Side-chain replacements in a nanobody directed at an ABM domain-containing protein

A site built from both helices and strands asks a binder to cover nonpolar side chains while accommodating the charged and hydrogen-bonding groups among them. The target, an ABM domain-containing protein, posed this problem, with aromatic and aliphatic residues interspersed with acids, lysines and histidines.

Target sequence: MLSSGFYITAELKIKDKDRILETREALQALCKLTLQQEPGCSLFQLHQCQQEPTRLLLWERFDSEQAYHAHFKQPHTQHYLSKDLTEVMQHFVSDIVL

Starting nanobody sequence: QVQLQESGGGLVQAGGSLRLSCTTSGRTRSIFYLSWFRQAPGEEREFVGAIFSATGRTYYADSVKGRFTISRDNAKNTFYLQMNSLKTEDTAVYYCAALTRGGTRDDPSQYDYWGQGTQVTVSS

Backbone model:
Amino acid sequence: MLSSGFYITAELKIKDKDRILETREALQALCKLTLQQEPGCSLFQLHQCQQEPTRLLLWERFDSEQAYHAHFKQPHTQHYLSKDLTEVMQHFVSDIVL
Amino acid sequence: QVQLQESGGGLVQAGGSLRLSCTTSGRTRSIFYLSWFRQAPGEEREFVGAIFSATGRTYYADSVKGRFTISRDNAKNTFYLQMNSLKTEDTAVYYCAALTRGGTRDDPSQYDYWGQGTQVTVSS
């Protein structure tokens, strides 16, 4: 059940096609830790394009903009970012339409 | 690939005003924050303020809050720093910067793209 919140949809690109498996594993770990350790996050889910394996979508819901910004201070987030495995191609902030 | 170019710097008397501009181009849809930093000689880059791209919400360093205002004109791909009530300690090279990977808005090490800087000199 989806509820009102601070939603992010991001398109990511894997920088190195020879590191797709490594990147998927790192992002899977990020998704797991984010959901486990951040009570302000209720959706953090990775999707991979079926036709282009380097193209990913990340679907996120936070309770607030403040919770979203706090996500970037977390050690698990900084650890993933330090690996420099993906770039953001685009993103939007949204909320549900009731 | 984001390109940034500042303009509007110069010499101004204390108490005066100046508006800086930053024109953006390239892959601007990837930008989370557009920000201003400044650097005085022999000092580290200091956060001045930011605009969160997705919402337009602005954030300011305590030292400039109430005196500086960030705005943007999406039709011109430009964001601005309006500086009022300028003090001699505001003298610095001002940089616009873009954060494209998600991150902490006031940490210059997390910013991917930088302009070349524009000098602001505030005389007494």

All structures and outcomes were computed rather than measured, with each change in binding reflecting how a structure prediction model rated the interface. Each mutant was made from the running best, initially the starting nanobody, and compared with it. Replacements always refer to the binder, whose three binding loops are CDR1, CDR2 and CDR3.

(1) R29L, in CDR1, came out behind in the prediction. The arginine had only grazed target M89, Q90 and H91, and the leucine mutant could not be placed with confidence. A polar side chain may suit this peripheral position better, although such faint contacts explained little.

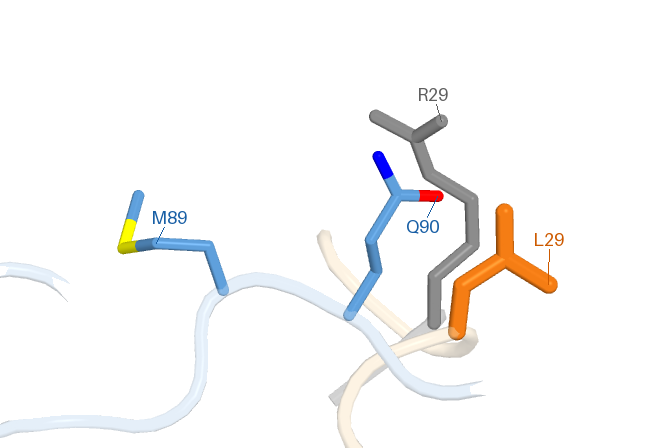
R29L near target M89 and Q90, with the old side chain gray, the new one orange and target residues blue. These views use one predicted model apiece and draw its polar contacts as dashes; the text goes by what most predictions agree on, which may be fewer bonds.

(2) R29Y+F52L was predicted to impair binding. In CDR2, F52 had rested against target F6, E65, Y68 and V93, and the mutant had no reliable binding geometry. Losing that broad aromatic contact was a plausible cause, but the effects of the two replacements could not be separated.

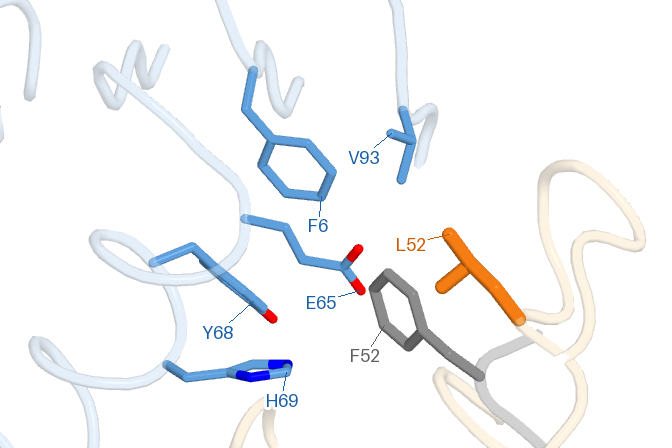
F52L with target F6, E65, Y68, H69 and V93.

(3) R101N+D112R, both in CDR3, came out ahead in the prediction and was carried forward. Whereas R101 had merely brushed target F72, L81, D84 and V88, N101 hydrogen-bonded to the backbone of target T86 and V88, a role well suited to a short amide. D112 had lacked a steady partner, but R112 formed a salt bridge with target D84, despite the like charge of target K15 nearby. Elsewhere, binder T55 gained packing with target F6 and a hydrogen bond to E65, binder Y59 bonded to target H69, and binder F52 lost contact with target V93. Neither replacement could be credited alone.

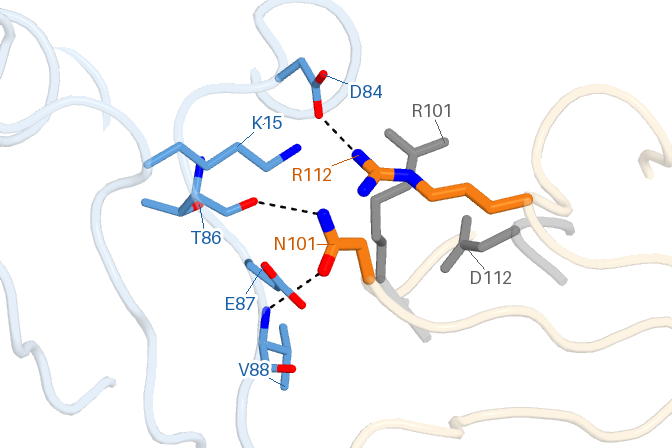
R101N+D112R with target K15, D84, T86, E87 and V88.

(4) T104R, in CDR3, fell far behind the new running best in the prediction. Threonine had lain against target K73, and the arginine mutant yielded no dependable arrangement. Repulsion between two positive side chains may have been responsible.

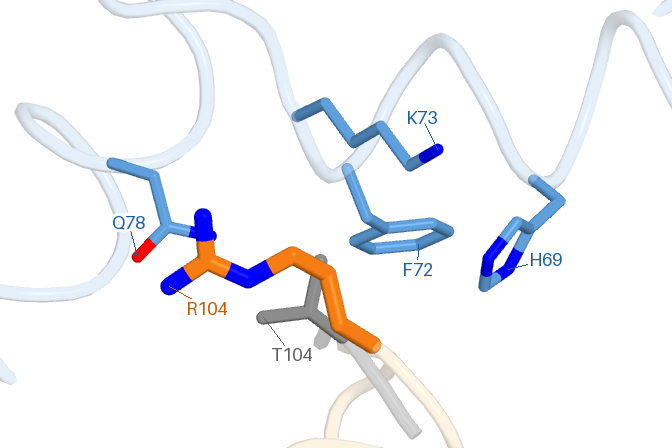
T104R with target H69, F72, K73 and Q78.

(5) The CDR1 replacement Y33Q was predicted to impair binding. Tyrosine had both packed against target H69 and hydrogen-bonded to it, whereas glutamine scarcely reached it, and binder T55 lost its bond to target E65. New contacts from binder F32, F52 and T104 did not compensate, suggesting that a flexible amide was a poor substitute for the hydroxyl-bearing ring.

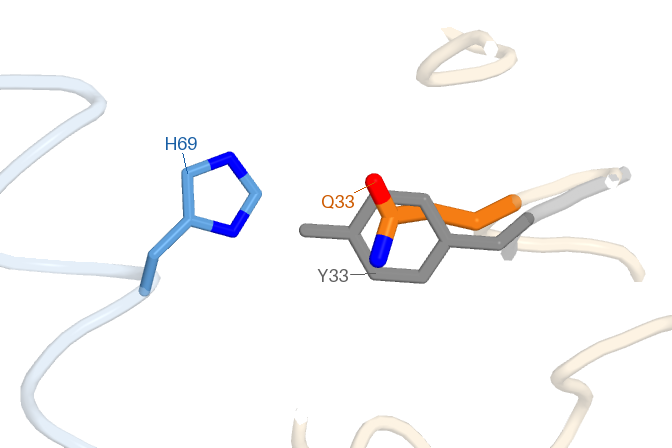
Y33Q beside target H69.

(6) With G102F, in CDR3, predicted binding was severely impaired. Glycine had made only glancing contact with target F72 and L81, and the mutant could not be positioned reliably. The loop may have needed the small size or backbone freedom of glycine.

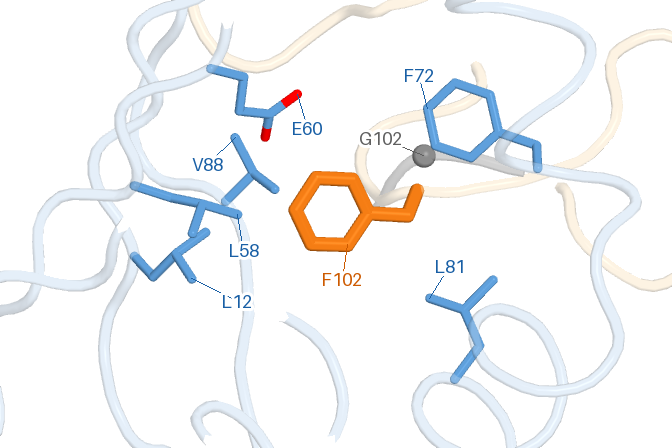
G102F with target L12, L58, E60, F72, L81 and V88.

(7) A54F, in CDR2, came out far behind in the prediction. Phenylalanine kept the alanine's contact with target V93 and added H91. Binder F32 gained packing with target Y68 and F72, while binder F52 took over from T55 against target F6. These contacts did not explain the loss, though the rigid ring may have fitted awkwardly.

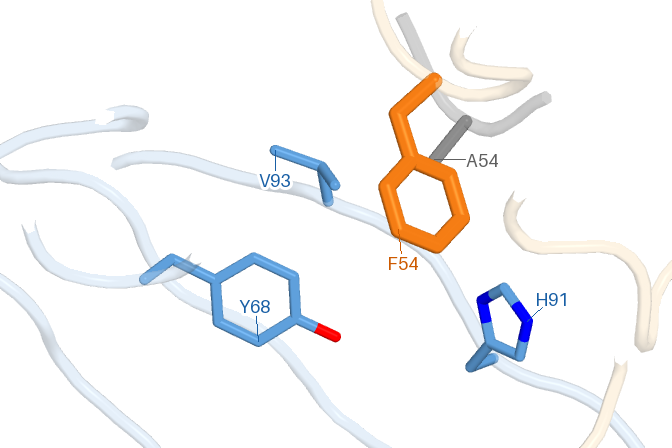
A54F with target Y68, H91 and V93.

(8) The CDR2 pair S53G+Y59R was predicted to impair binding. S53 had only skimmed target H91, but Y59 had hydrogen-bonded to target E65 and H69. Neither new residue held a steady contact, although binder F52 regained target V93. Loss of the tyrosine's bonds seemed the likelier cause, but this mutant did not isolate it.

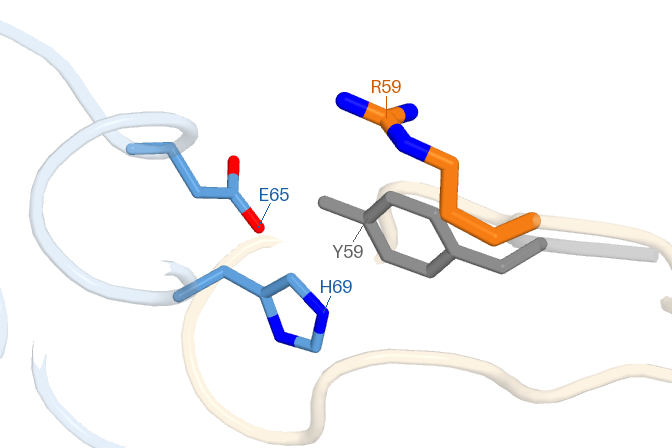
Y59R with target E65 and H69.

(9) F52T left the design far behind in the prediction. The phenyl ring had packed against target E65, Y68 and H69, and no trustworthy complex emerged without it. Threonine was probably too small and polar to cover this helical surface.

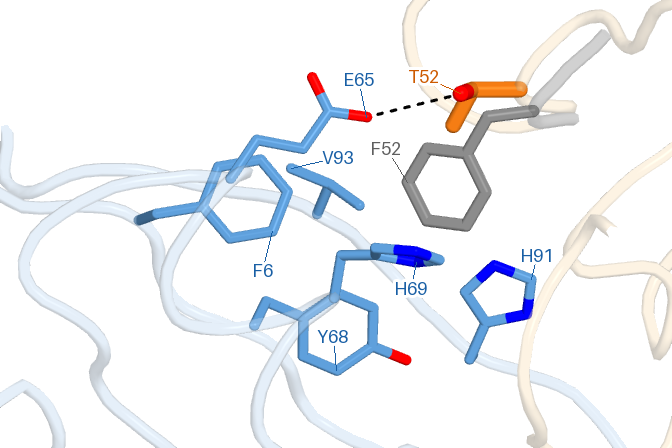
F52T with target F6, E65, Y68, H69, H91 and V93.

(10) G102T was predicted to impair binding greatly. The glycine's light contact with target F72 and L81 gave way to an uncertain placement. Since threonine fared as phenylalanine had, even a modest side chain appeared to crowd or distort this part of CDR3.

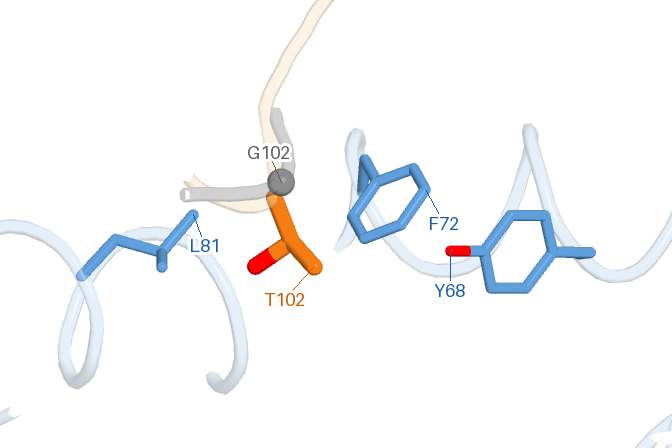
G102T with target Y68, F72 and L81.

(11) The prediction put S30Y, in CDR1, far behind. Serine had sat at the fringe of target V88 and M89, and the mutant's binding geometry was unresolved. There may have been too little room for a large ring beside the strand.

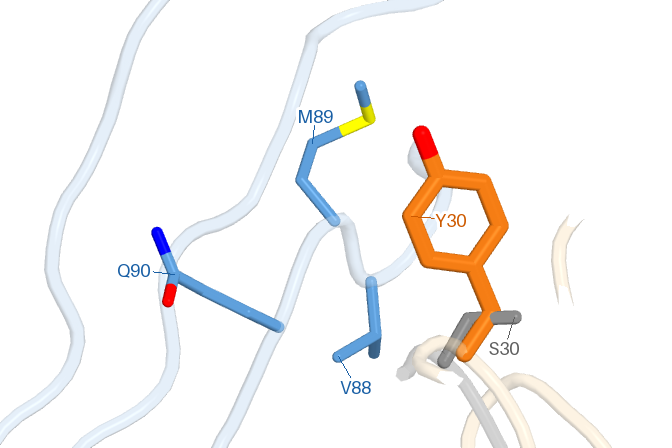
S30Y with target V88, M89 and Q90.

(12) G103Y, in CDR3, sharply impaired predicted binding. Like its neighbor, this glycine had hardly touched target F72 and L81, yet the mutant could not be confidently placed. The two glycines may have let the loop turn close to the target.

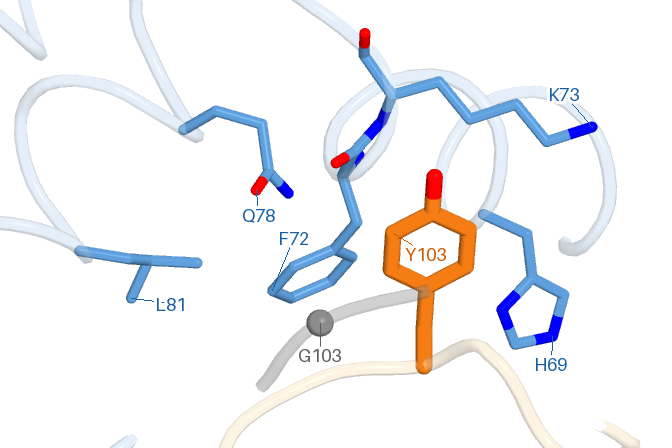
G103Y with target H69, F72, K73, Q78 and L81.

(13) T104I was predicted to improve binding and joined N101 and R112 in the running best. Both threonine and isoleucine packed against target K73, so no change of partner explained the gain. Isoleucine, also branched but wholly nonpolar, may have better matched the hydrocarbon stem of the lysine.

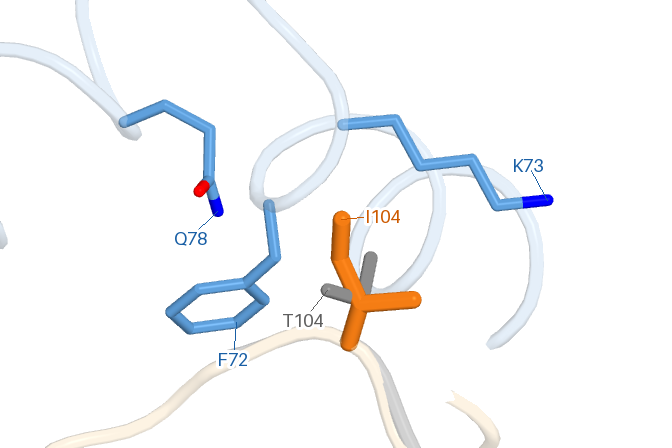
T104I with target F72, K73 and Q78.

(14) R57H, in CDR2, came out about level in the prediction and was not kept. Histidine preserved the packing against target E65 and exchanged the arginine's salt bridge for a hydrogen bond, which apparently served about as well.

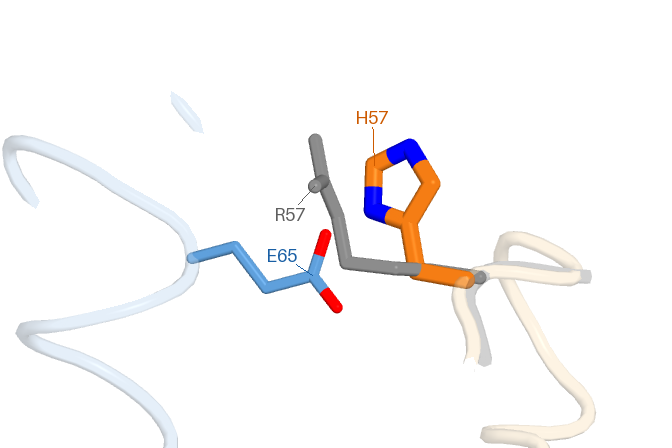
R57H beside target E65.

(15) S53N left predicted binding essentially unchanged, and serine was retained. Its faint contact with target H91 disappeared and asparagine found no lasting partner, suggesting that this side chain contributed little.

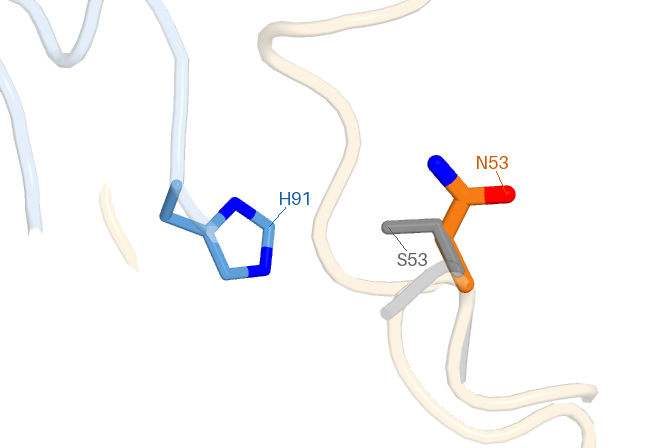
S53N beside target H91.

(16) A54L came out ahead in the prediction and was carried forward. Leucine extended the alanine's contact with target V93 to H91 and F92. The backbone of binder I31 gained a hydrogen bond to target H91, binder F32 met target F72, and binder T55 traded packing with target V93 for E65. Given the result with phenylalanine, shape probably mattered as well as hydrophobicity, with the smaller, branched leucine settling more easily along the strand.

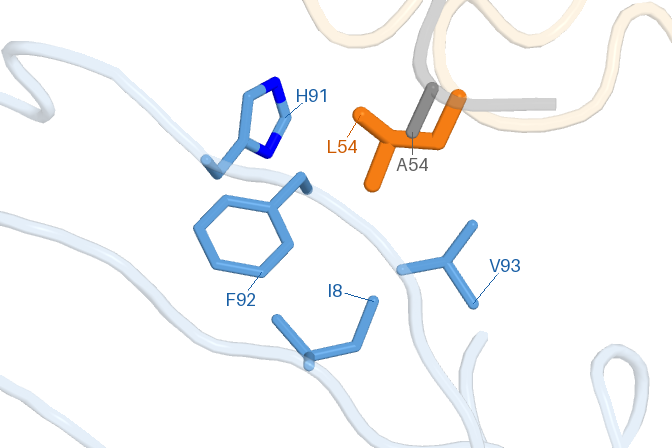
A54L with target I8, H91, F92 and V93.

(17) R57S made no appreciable difference to predicted binding and was not adopted. Serine hydrogen-bonded to target E65 in place of the arginine's packing and salt bridge. As with histidine, a polar contact seemed sufficient.

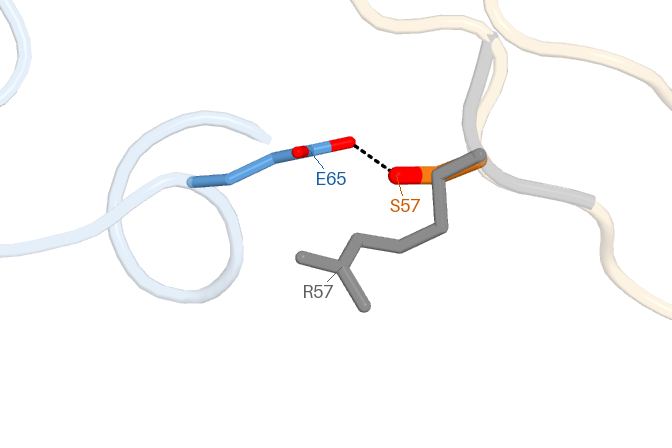
R57S beside target E65.

The best design overall was A54L+R101N+T104I+D112R, which came out far ahead of the starting nanobody in the prediction and had a confidently modelled interface.

Final sequence: QVQLQESGGGLVQAGGSLRLSCTTSGRTRSIFYLSWFRQAPGEEREFVGAIFSLTGRTYYADSVKGRFTISRDNAKNTFYLQMNSLKTEDTAVYYCAALTNGGIRDDPSQYRYWGQGTQVTVSS

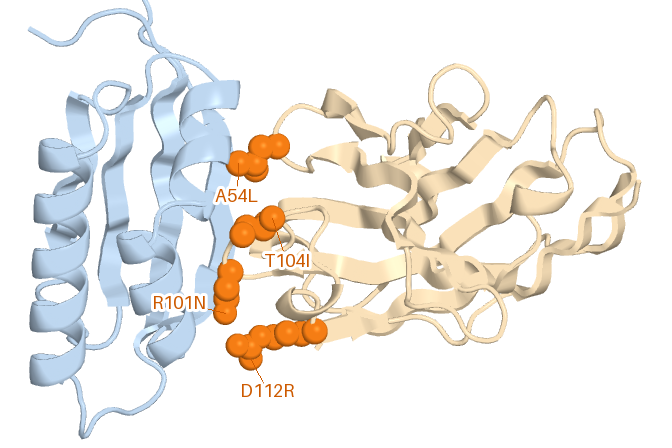
The final complex, with the target pale blue, the binder pale orange and the side chains of A54L+R101N+T104I+D112R as orange spheres.

Along the target's strands, the predictions favored nonpolar packing supported by hydrogen bonds. Binder L54 covered target H91 to V93, and binder F32 spanned target V88, H91 and the helical F72. A short amide at binder position 101, bonding to the target backbone, was favored jointly with an arginine at 112 facing target D84. Binder R27 formed another salt bridge, with target E87, but was never varied.

Against the target's helices, the predictions favored aromatic residues at binder positions 33, 52 and probably 59, clustered around target E65, Y68 and H69, and an aliphatic residue at 104 against target K73 and Q78. Binder position 57 accepted each of the hydrogen-bond donors tried, and 53 accepted serine or asparagine. The predictions argued against replacing binder G102 or G103, placing large rings at 30 or 54, putting arginine at 104, or exchanging R29 for leucine. Several of these positions made little contact with the target, so sparse contact was a poor guide to whether a residue could safely be replaced.